Biochemist: How does a binder grip a surface where acidic, basic and greasy side chains sit side by side? That is the problem at this site on a DinB-like domain-containing protein from Acidobacteriota.

The target sequence is: MSEIEFVVDQLKCAFDGGAWHGPALMEILDGVDAKTAAARPISGAHSIWELVLHVTAWEQAIRTRTVERRALQLSDEQNFPRATDVSEGAWRQALETLRQGHEKLIATVSGLIESQLGEQVPGKPYDIRFMLMGAAQHAAYHGGQIALLKKKSNESPGKTHRLSADCLLLRYS

The starting nanobody, numbered sequentially like the target, is: EVQLVESGGGVVQPGGSLRLSCVASRIIVSETIMAWYRQTPGNQRDWLATILDSGFTDYADSVKGRFTVSRDNAKNTVYLQMNSLRPEDTALYYCRDSLKDYWGQGTLVTVSS

Backbone model:
Amino acid sequence: MSEIEFVVDQLKCAFDGGAWHGPALMEILDGVDAKTAAARPISGAHSIWELVLHVTAWEQAIRTRTVERRALQLSDEQNFPRATDVSEGAWRQALETLRQGHEKLIATVSGLIESQLGEQVPGKPYDIRFMLMGAAQHAAYHGGQIALLKKKSNESPGKTHRLSADCLLLRYS
Amino acid sequence: EVQLVESGGGVVQPGGSLRLSCVASRIIVSETIMAWYRQTPGNQRDWLATILDSGFTDYADSVKGRFTVSRDNAKNTVYLQMNSLRPEDTALYYCRDSLKDYWGQGTLVTVSS
């Protein structure tokens, strides 16, 4: 297994399922409607919707850094975009945008060669390998926050569905 | 083979405007990451603006508010609208498919009185 395949597997596990630690981001988001997503049930914390937009923005930024090899810094507004349309349609679009952005990140990472993983991210004290593994950790980190927000909003714990993709660490058979 | 062809460069006075075009063949501009760069003699190419396949745009601080990247998917073309041009914007301007690392030949912009 190449290091690229390992990184791709970790990203898929954190996002789609088969993660060692528990439910993946999309499994946790299953069953969340627009009203629940927009709510702020914990004082001083972001809504589920804001966290989804945040993960979307960072996967896009990470993909851009990986491809263009330039300094890229998100503004405060880009870091945590606000949802102005809180309809169910807008929520479904936000989830679809998250999914599509992740698929594009996976495709981009799958196209790397291993020597590129050691290249420094411009303007940062870390290489592409560290950043991409951080993307998987970031999805898991915010997945945990989303799971707690669901419980506070009186939602069932994230439903566990069949895994949508195998994780190289967890699902060889 | 992929071809990126820039056009719309020329001579303009300070404060003027130009619109650059980048026509692509053998790639689809809405399915990749397209960017604009510029270069002065003896220097590296400087990144200016990017438009992602999602439609998200990003700009270098030096051009933010003055330059706008856009695309016309029907014409398979990416644009750079340059307003409030300054003498320091004089350069050879390139478009790039950042995902595949293809570059055009460049179009010259000269801003002088």
């Amino acid at each position: 297994m190449s290091e690229i395949e390992f990184v791709v597997d970790q990203l898929k596990c954190a996002f789609d399922g088969g993660a060692w630690h528990g439910p993946a981001l999309m499994e946790i988001l299953d069953g969340v409607d627009a009203k629940t997503a927009a709510a702020r049930p914990i004082s001083g914390a972001h809504s589920i919707w804001e966290l989804v937009l945040h993960v979307t923005a960072w996967e896009q930024a990470i993909r851009t850094r990986t491809v263009e090899r330039r300094a890229l810094q998100l503004s405060d507004e880009q870091n945590f975009p606000r949802a102005t349309d809180v309809s169910e349609g807008a929520w479904r679009q936000a989830l679809e945008t998250l999914r599509q952005g992740h698929e594009k990140l996976i495709a981009t990472v799958s196209g790397l060669i291993e020597s590129q993983l050691g290249e420094q991210v411009p303007g940062k004290p870390y290489d592409i390998r560290f950043m991409l593994m951080g993307a998987a950790q970031h999805a898991a980190y915010h997945g945990g926050q989303i799971a707690l927000l669901k419980k506070k909003s009186n939602e069932s714990p994230g439903k566990t569905h069949r895994l949508s993709a195998d994780c190289l660490l967890l699902r060889y058979s | 083979e992929v071809q990126l062809v820039e056009s719309g460069g020329g001579v303009v006075q300070p404060g003027g405007s130009l619109r650059l075009s980048c026509v692509a063949s053998r790639i689809i501009v809405s399915e990749t990451i397209m960017a604009w760069y510029r270069q002065t003699p003896g220097n590296q190419r400087d990144w200016l603006a990017t438009i992602l396949d999602s439609g998200f745009t990003d700009y270098a601080d030096s051009v933010k508010g003055r330059f706008t990247v856009s695309r016309d998917n029907a014409k398979n073309t990416v644009y750079l609208q340059m307003n409030s041009l300054r003498p320091e914007d004089t350069a050879l301007y390139y478009c790039r498919d950042s995902l595949k690392d293809y570059w055009g030949q460049g179009t010259l912009v000269t801003v002088s009185s």

Structural biologist: Every structure and outcome here is predicted, not measured. The target offers helical residues Q60, R63, T64, V67, E68 and K104, with R70 in a loop. The binder's CDR2 reaches Q60, R63, E68, R70 and K104, while CDR1 and CDR3 meet around V67. Framework residue W47 rests against R70.

Biochemist: Does the T50L, S54L mutant weaken or strengthen the association?

Structural biologist: It is predicted to weaken it greatly. In CDR2, T50 hydrogen-bonds to the target's E68 and S54 to its Q60. Leucine side chains can make neither bond, which may be why no reliable complex emerges, though either mutation could be responsible.

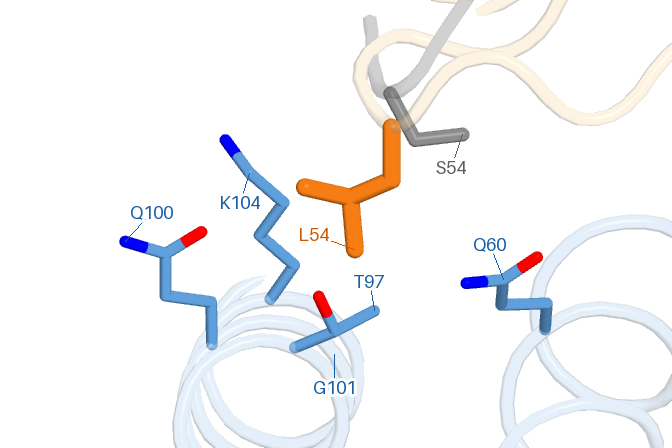
S54L near target Q60 and K104, with the old side chain gray, the new one orange and target residues blue. These views use one predicted model apiece and draw its polar contacts as dashes; the text follows the consensus of the predictions, so the two can differ.

Biochemist: Does D53P with S98A strengthen the binder's hold?

Structural biologist: No, predicted binding gets much weaker. D53 in CDR2 forms salt bridges with the target's R63 and K104, and S98 in CDR3 hydrogen-bonds to its E68. The mutant gives up both carboxylate and hydroxyl, and its placement becomes uncertain.

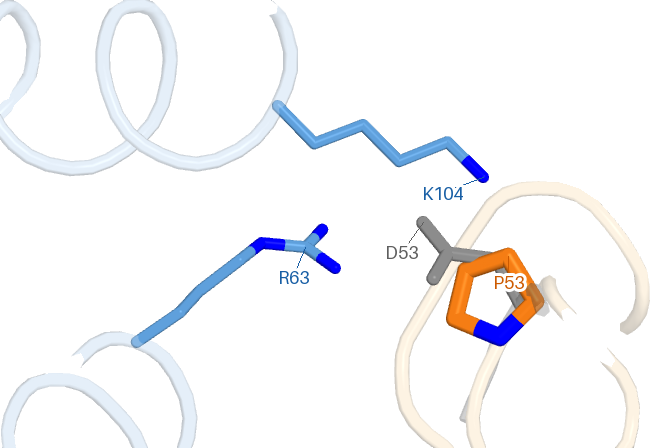
D53P overlaid on the earlier pose, beside target R63 and K104.

Biochemist: Does D53P alone hurt or help?

Structural biologist: It hurts predicted binding badly, again leaving no dependable pose. Proline cannot pair with the target's basic side chains and may also distort the loop. This mutation suffices for the damage, so the previous mutant says little about S98A.

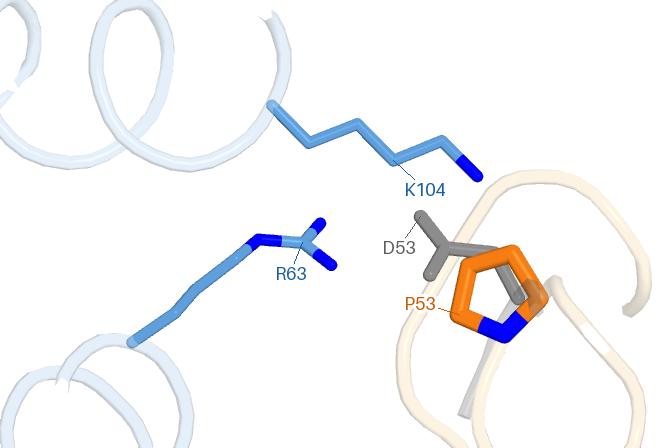
D53P alone, superimposed on the earlier pose near target R63 and K104.

Biochemist: Does S54N with S98H show enhanced affinity over the running best?

Structural biologist: No, computed affinity is sharply diminished. Both new residues can hydrogen-bond, but are larger than the serines that reach the target's Q60 and E68. One or both may fit poorly, though the model is too unsure of the complex to show how.

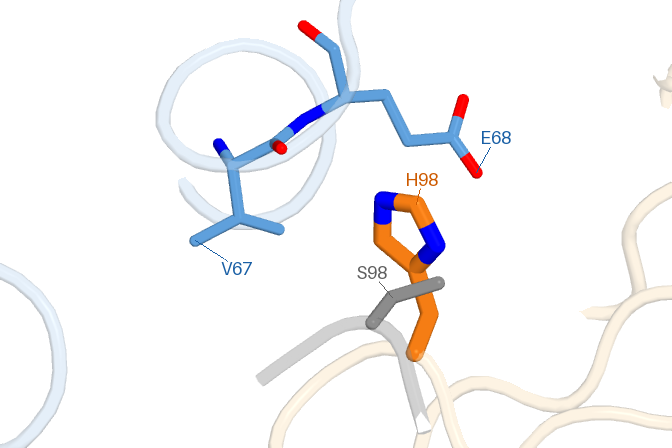
S98H beside target V67 and E68.

Biochemist: Would D53R with F56L count as affinity maturation?

Structural biologist: No, it severely erodes predicted affinity, and no convincing arrangement remains. Arginine puts a positive charge where aspartate faced the target's R63 and K104, so repulsion is plausible. Leucine also removes the CDR2 ring lying against the target's Q60, at an unknown separate cost.

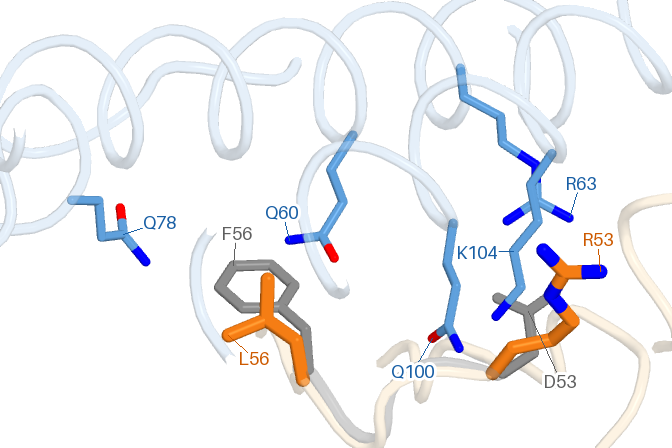
D53R and F56L laid onto the earlier pose, near target Q60, R63 and K104.

Biochemist: Should I worry that E31T with I33L might wreck binding?

Structural biologist: No, the pair is expected to enhance it and becomes the running best. Both lie in CDR1, where position 31 makes no consistent target contact before or after. I33 touches the target's R63 and V67, whereas L33 touches T64 and V67. Leucine's different branching may suit this helix, but the gain belongs to the pair.

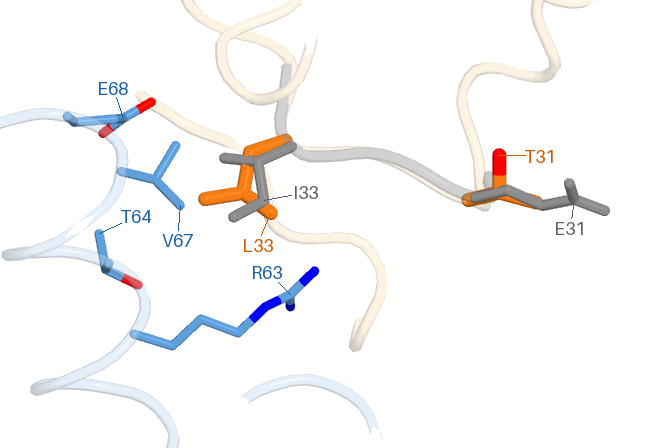
I33L and E31T, with target R63, T64, V67 and E68.

Biochemist: Does F56W with L99F weaken or strengthen the association?

Structural biologist: It weakens it greatly in the prediction. F56 now lies against the target's Q60 and Q78, and L99 in CDR3 against its V67. Both replacements are bulkier, so crowding could explain why the binder finds no trustworthy position.

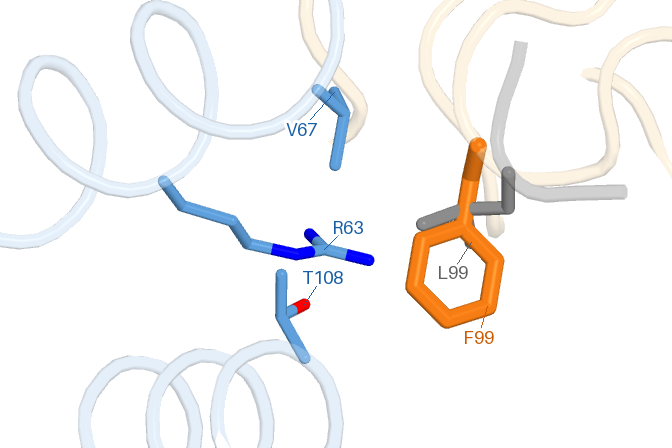
L99F near target R63, V67 and T108.

Biochemist: Does D53E with L99I strengthen the hold?

Structural biologist: No, modelled binding gets far weaker. E53 keeps the salt bridges to the target's R63 and K104 and adds a hydrogen bond to Q60. I99 touches R63 as well as V67, and the binder's D58 gains packing on R70. However, L33 loses the target's V67 and F56 loses Q60. Perhaps the new shapes displace their neighbours.

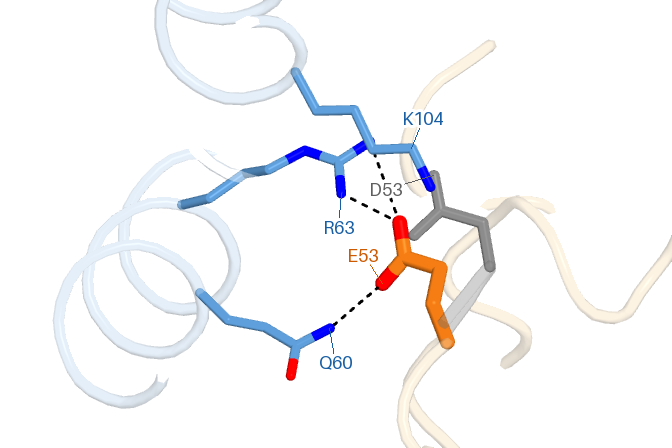
D53E among target Q60, R63 and K104.

Biochemist: Does L52D with D53S hurt or help?

Structural biologist: It hurts heavily in the model, with no credible docking. L52 in CDR2 rests on the target's Q60. The mutations replace that hydrophobic side chain with an acid and remove the acid next door. Apparently, shifting the negative charge along the loop does not preserve the interface.

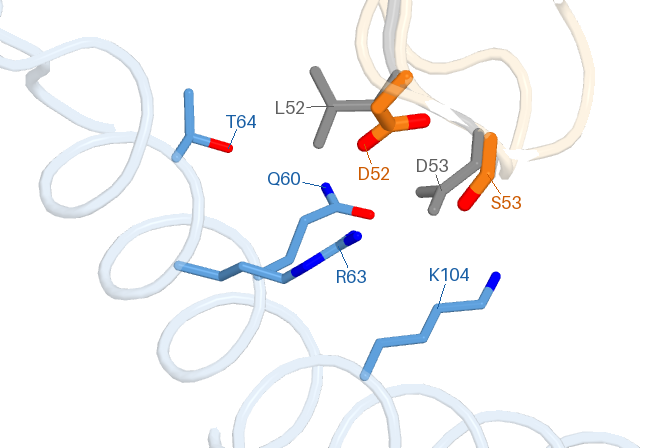
L52D and D53S overlaid on the earlier pose, near target Q60, R63, T64 and K104.

Biochemist: Does S54R with L99I enhance affinity over the running best?

Structural biologist: No, predicted affinity is greatly diminished, and the pose is unresolved. A long, charged arginine replaces the small serine bonded to the target's Q60, while isoleucine reshapes the contact with V67. L99I also appears in an earlier losing pair, so I cannot single out the arginine.

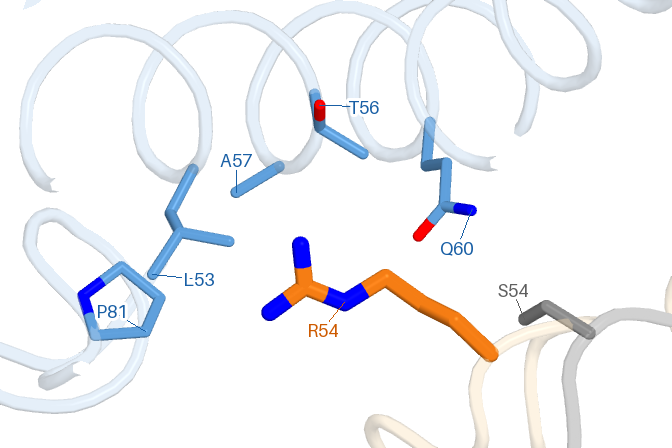
S54R near the target's L53, T56, A57 and Q60.

Biochemist: Would T50S with S54T mature affinity?

Structural biologist: No, computed affinity stays about flat, and the running best stands. S50 still hydrogen-bonds to the target's E68, and T54 to its Q60. Position 50 stops packing against E68, and the binder's L33 loses the target's T64. Retaining small hydroxyl side chains probably explains the tolerance.

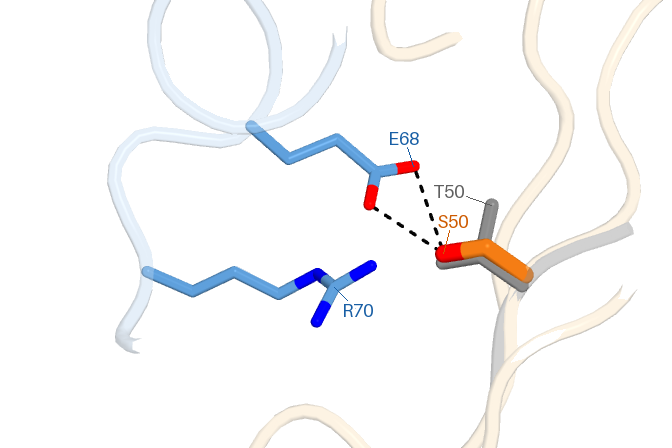
T50S beside target E68 and R70.

Biochemist: Might L99E wreck binding?

Structural biologist: No, it should enhance it, and it joins the running best. Leucine's contact with the target's V67 gives way to a salt bridge with R63 and a hydrogen bond to T108. Glutamate seems to exploit polar partners that leucine cannot. Elsewhere, the binder's T31 gains a backbone hydrogen bond to K104, L33 reaches R63, and F56 trades Q60 for L74. D53 stops packing against K104 but keeps its salt bridges.

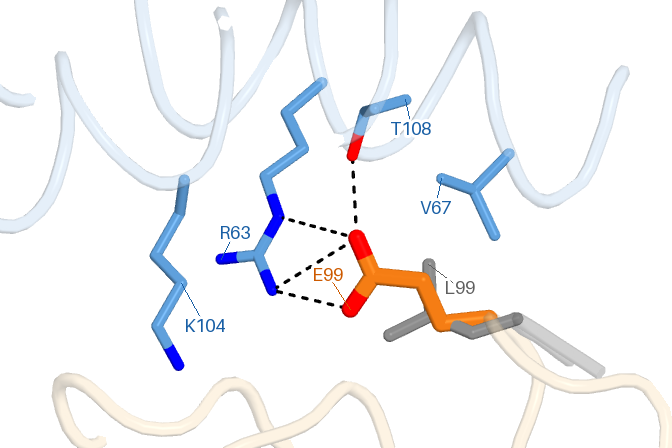
L99E with target R63, V67, K104 and T108.

Biochemist: Does D53Y weaken or strengthen the association?

Structural biologist: The prediction is a drastic weakening, without a well-defined complex. Tyrosine is bulky and neutral, so it cannot form aspartate's salt bridges with the target's R63 and K104. The binder's new acid at 99 apparently cannot compensate.

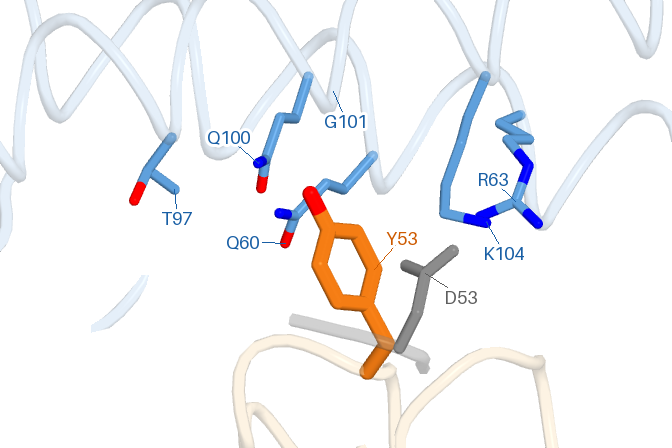
D53Y near target Q60, R63 and K104.

Biochemist: Does D53E alone strengthen the hold?

Structural biologist: No, predicted binding gets weaker, though less dramatically than with tyrosine. Glutamate preserves the salt bridges to the target's R63 and K104 and adds a hydrogen bond to Q60. Yet the binder's L33 loses V67, and its D58 loses a contact with L72. The extra methylene may nudge the binder out of place, suggesting that length matters alongside charge.

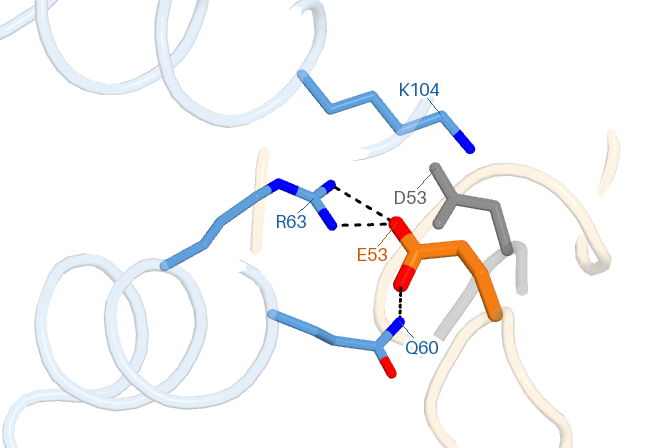
D53E with target Q60, R63 and K104.

Biochemist: Does S30G with L33M hurt or help?

Structural biologist: It helps predicted binding, and both are carried forward. Position 30 in CDR1 has no lasting target contact as either residue. M33 keeps leucine's contacts with the target's R63, T64 and V67 and extends to E68. The binder's F56 regains Q60 and loses Q78, while D53 loses its salt bridge to K104. Flexible methionine may follow the helix better, although glycine could contribute by changing the loop.

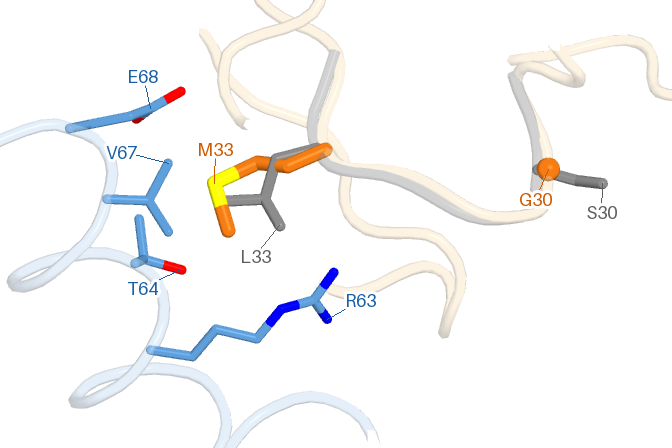
L33M and S30G, with target R63, T64, V67 and E68.

Biochemist: Does L52F with S98N enhance affinity over the running best?

Structural biologist: No, expected affinity is much diminished, and the model cannot place the binder with assurance. Phenylalanine enlarges the side chain against the target's Q60, and asparagine enlarges the one bonded to E68. Either could overfill its space.

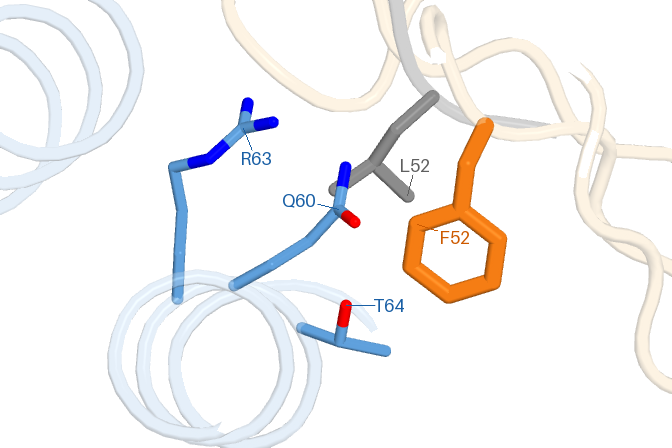
L52F near target Q60, R63 and T64.

Biochemist: Which design comes out best overall?

Structural biologist: The one carrying S30G, E31T, I33M and L99E. Its predicted binding is far better than the start's, with a confidently modelled interface.

Its sequence is: EVQLVESGGGVVQPGGSLRLSCVASRIIVGTTMMAWYRQTPGNQRDWLATILDSGFTDYADSVKGRFTVSRDNAKNTVYLQMNSLRPEDTALYYCRDSEKDYWGQGTLVTVSS

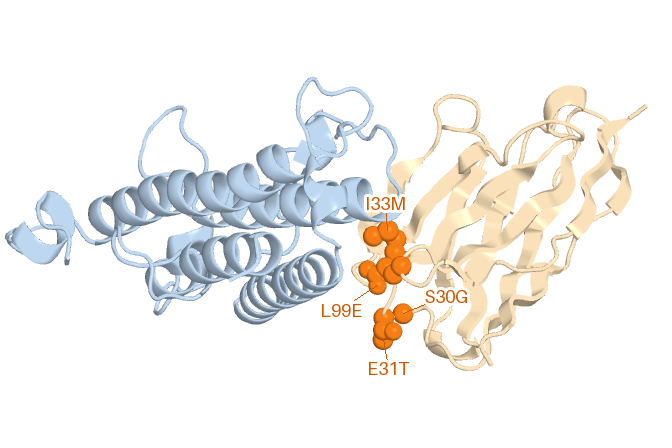
The final complex, with the target pale blue, the binder pale orange and side chains differing from the start as orange spheres.

Biochemist: So what does this target want from a binder?

Structural biologist: The predictions favor acids around the target's R63: a short aspartate at binder position 53 and a glutamate at 99, which also touches V67 in the final complex. They favor a flexible hydrophobic residue at 33, lying across the helix from R63 to E68. Small hydroxyl side chains suit 50 and 98, facing the target's E68, and 54, facing Q60.

Around these, the binder's L52 and F56 cover Q60, with F56 also reaching L74. W47 and D58 engage the target's R70, and the backbones of T31 and T57 bond to K104 and Q78.

The clearest thing to avoid is replacing D53, even with glutamate. Larger side chains at 52, 56 and 98, or anything beyond a small hydroxyl residue at 50 and 54, also look unfavorable, though that evidence comes only from paired mutations.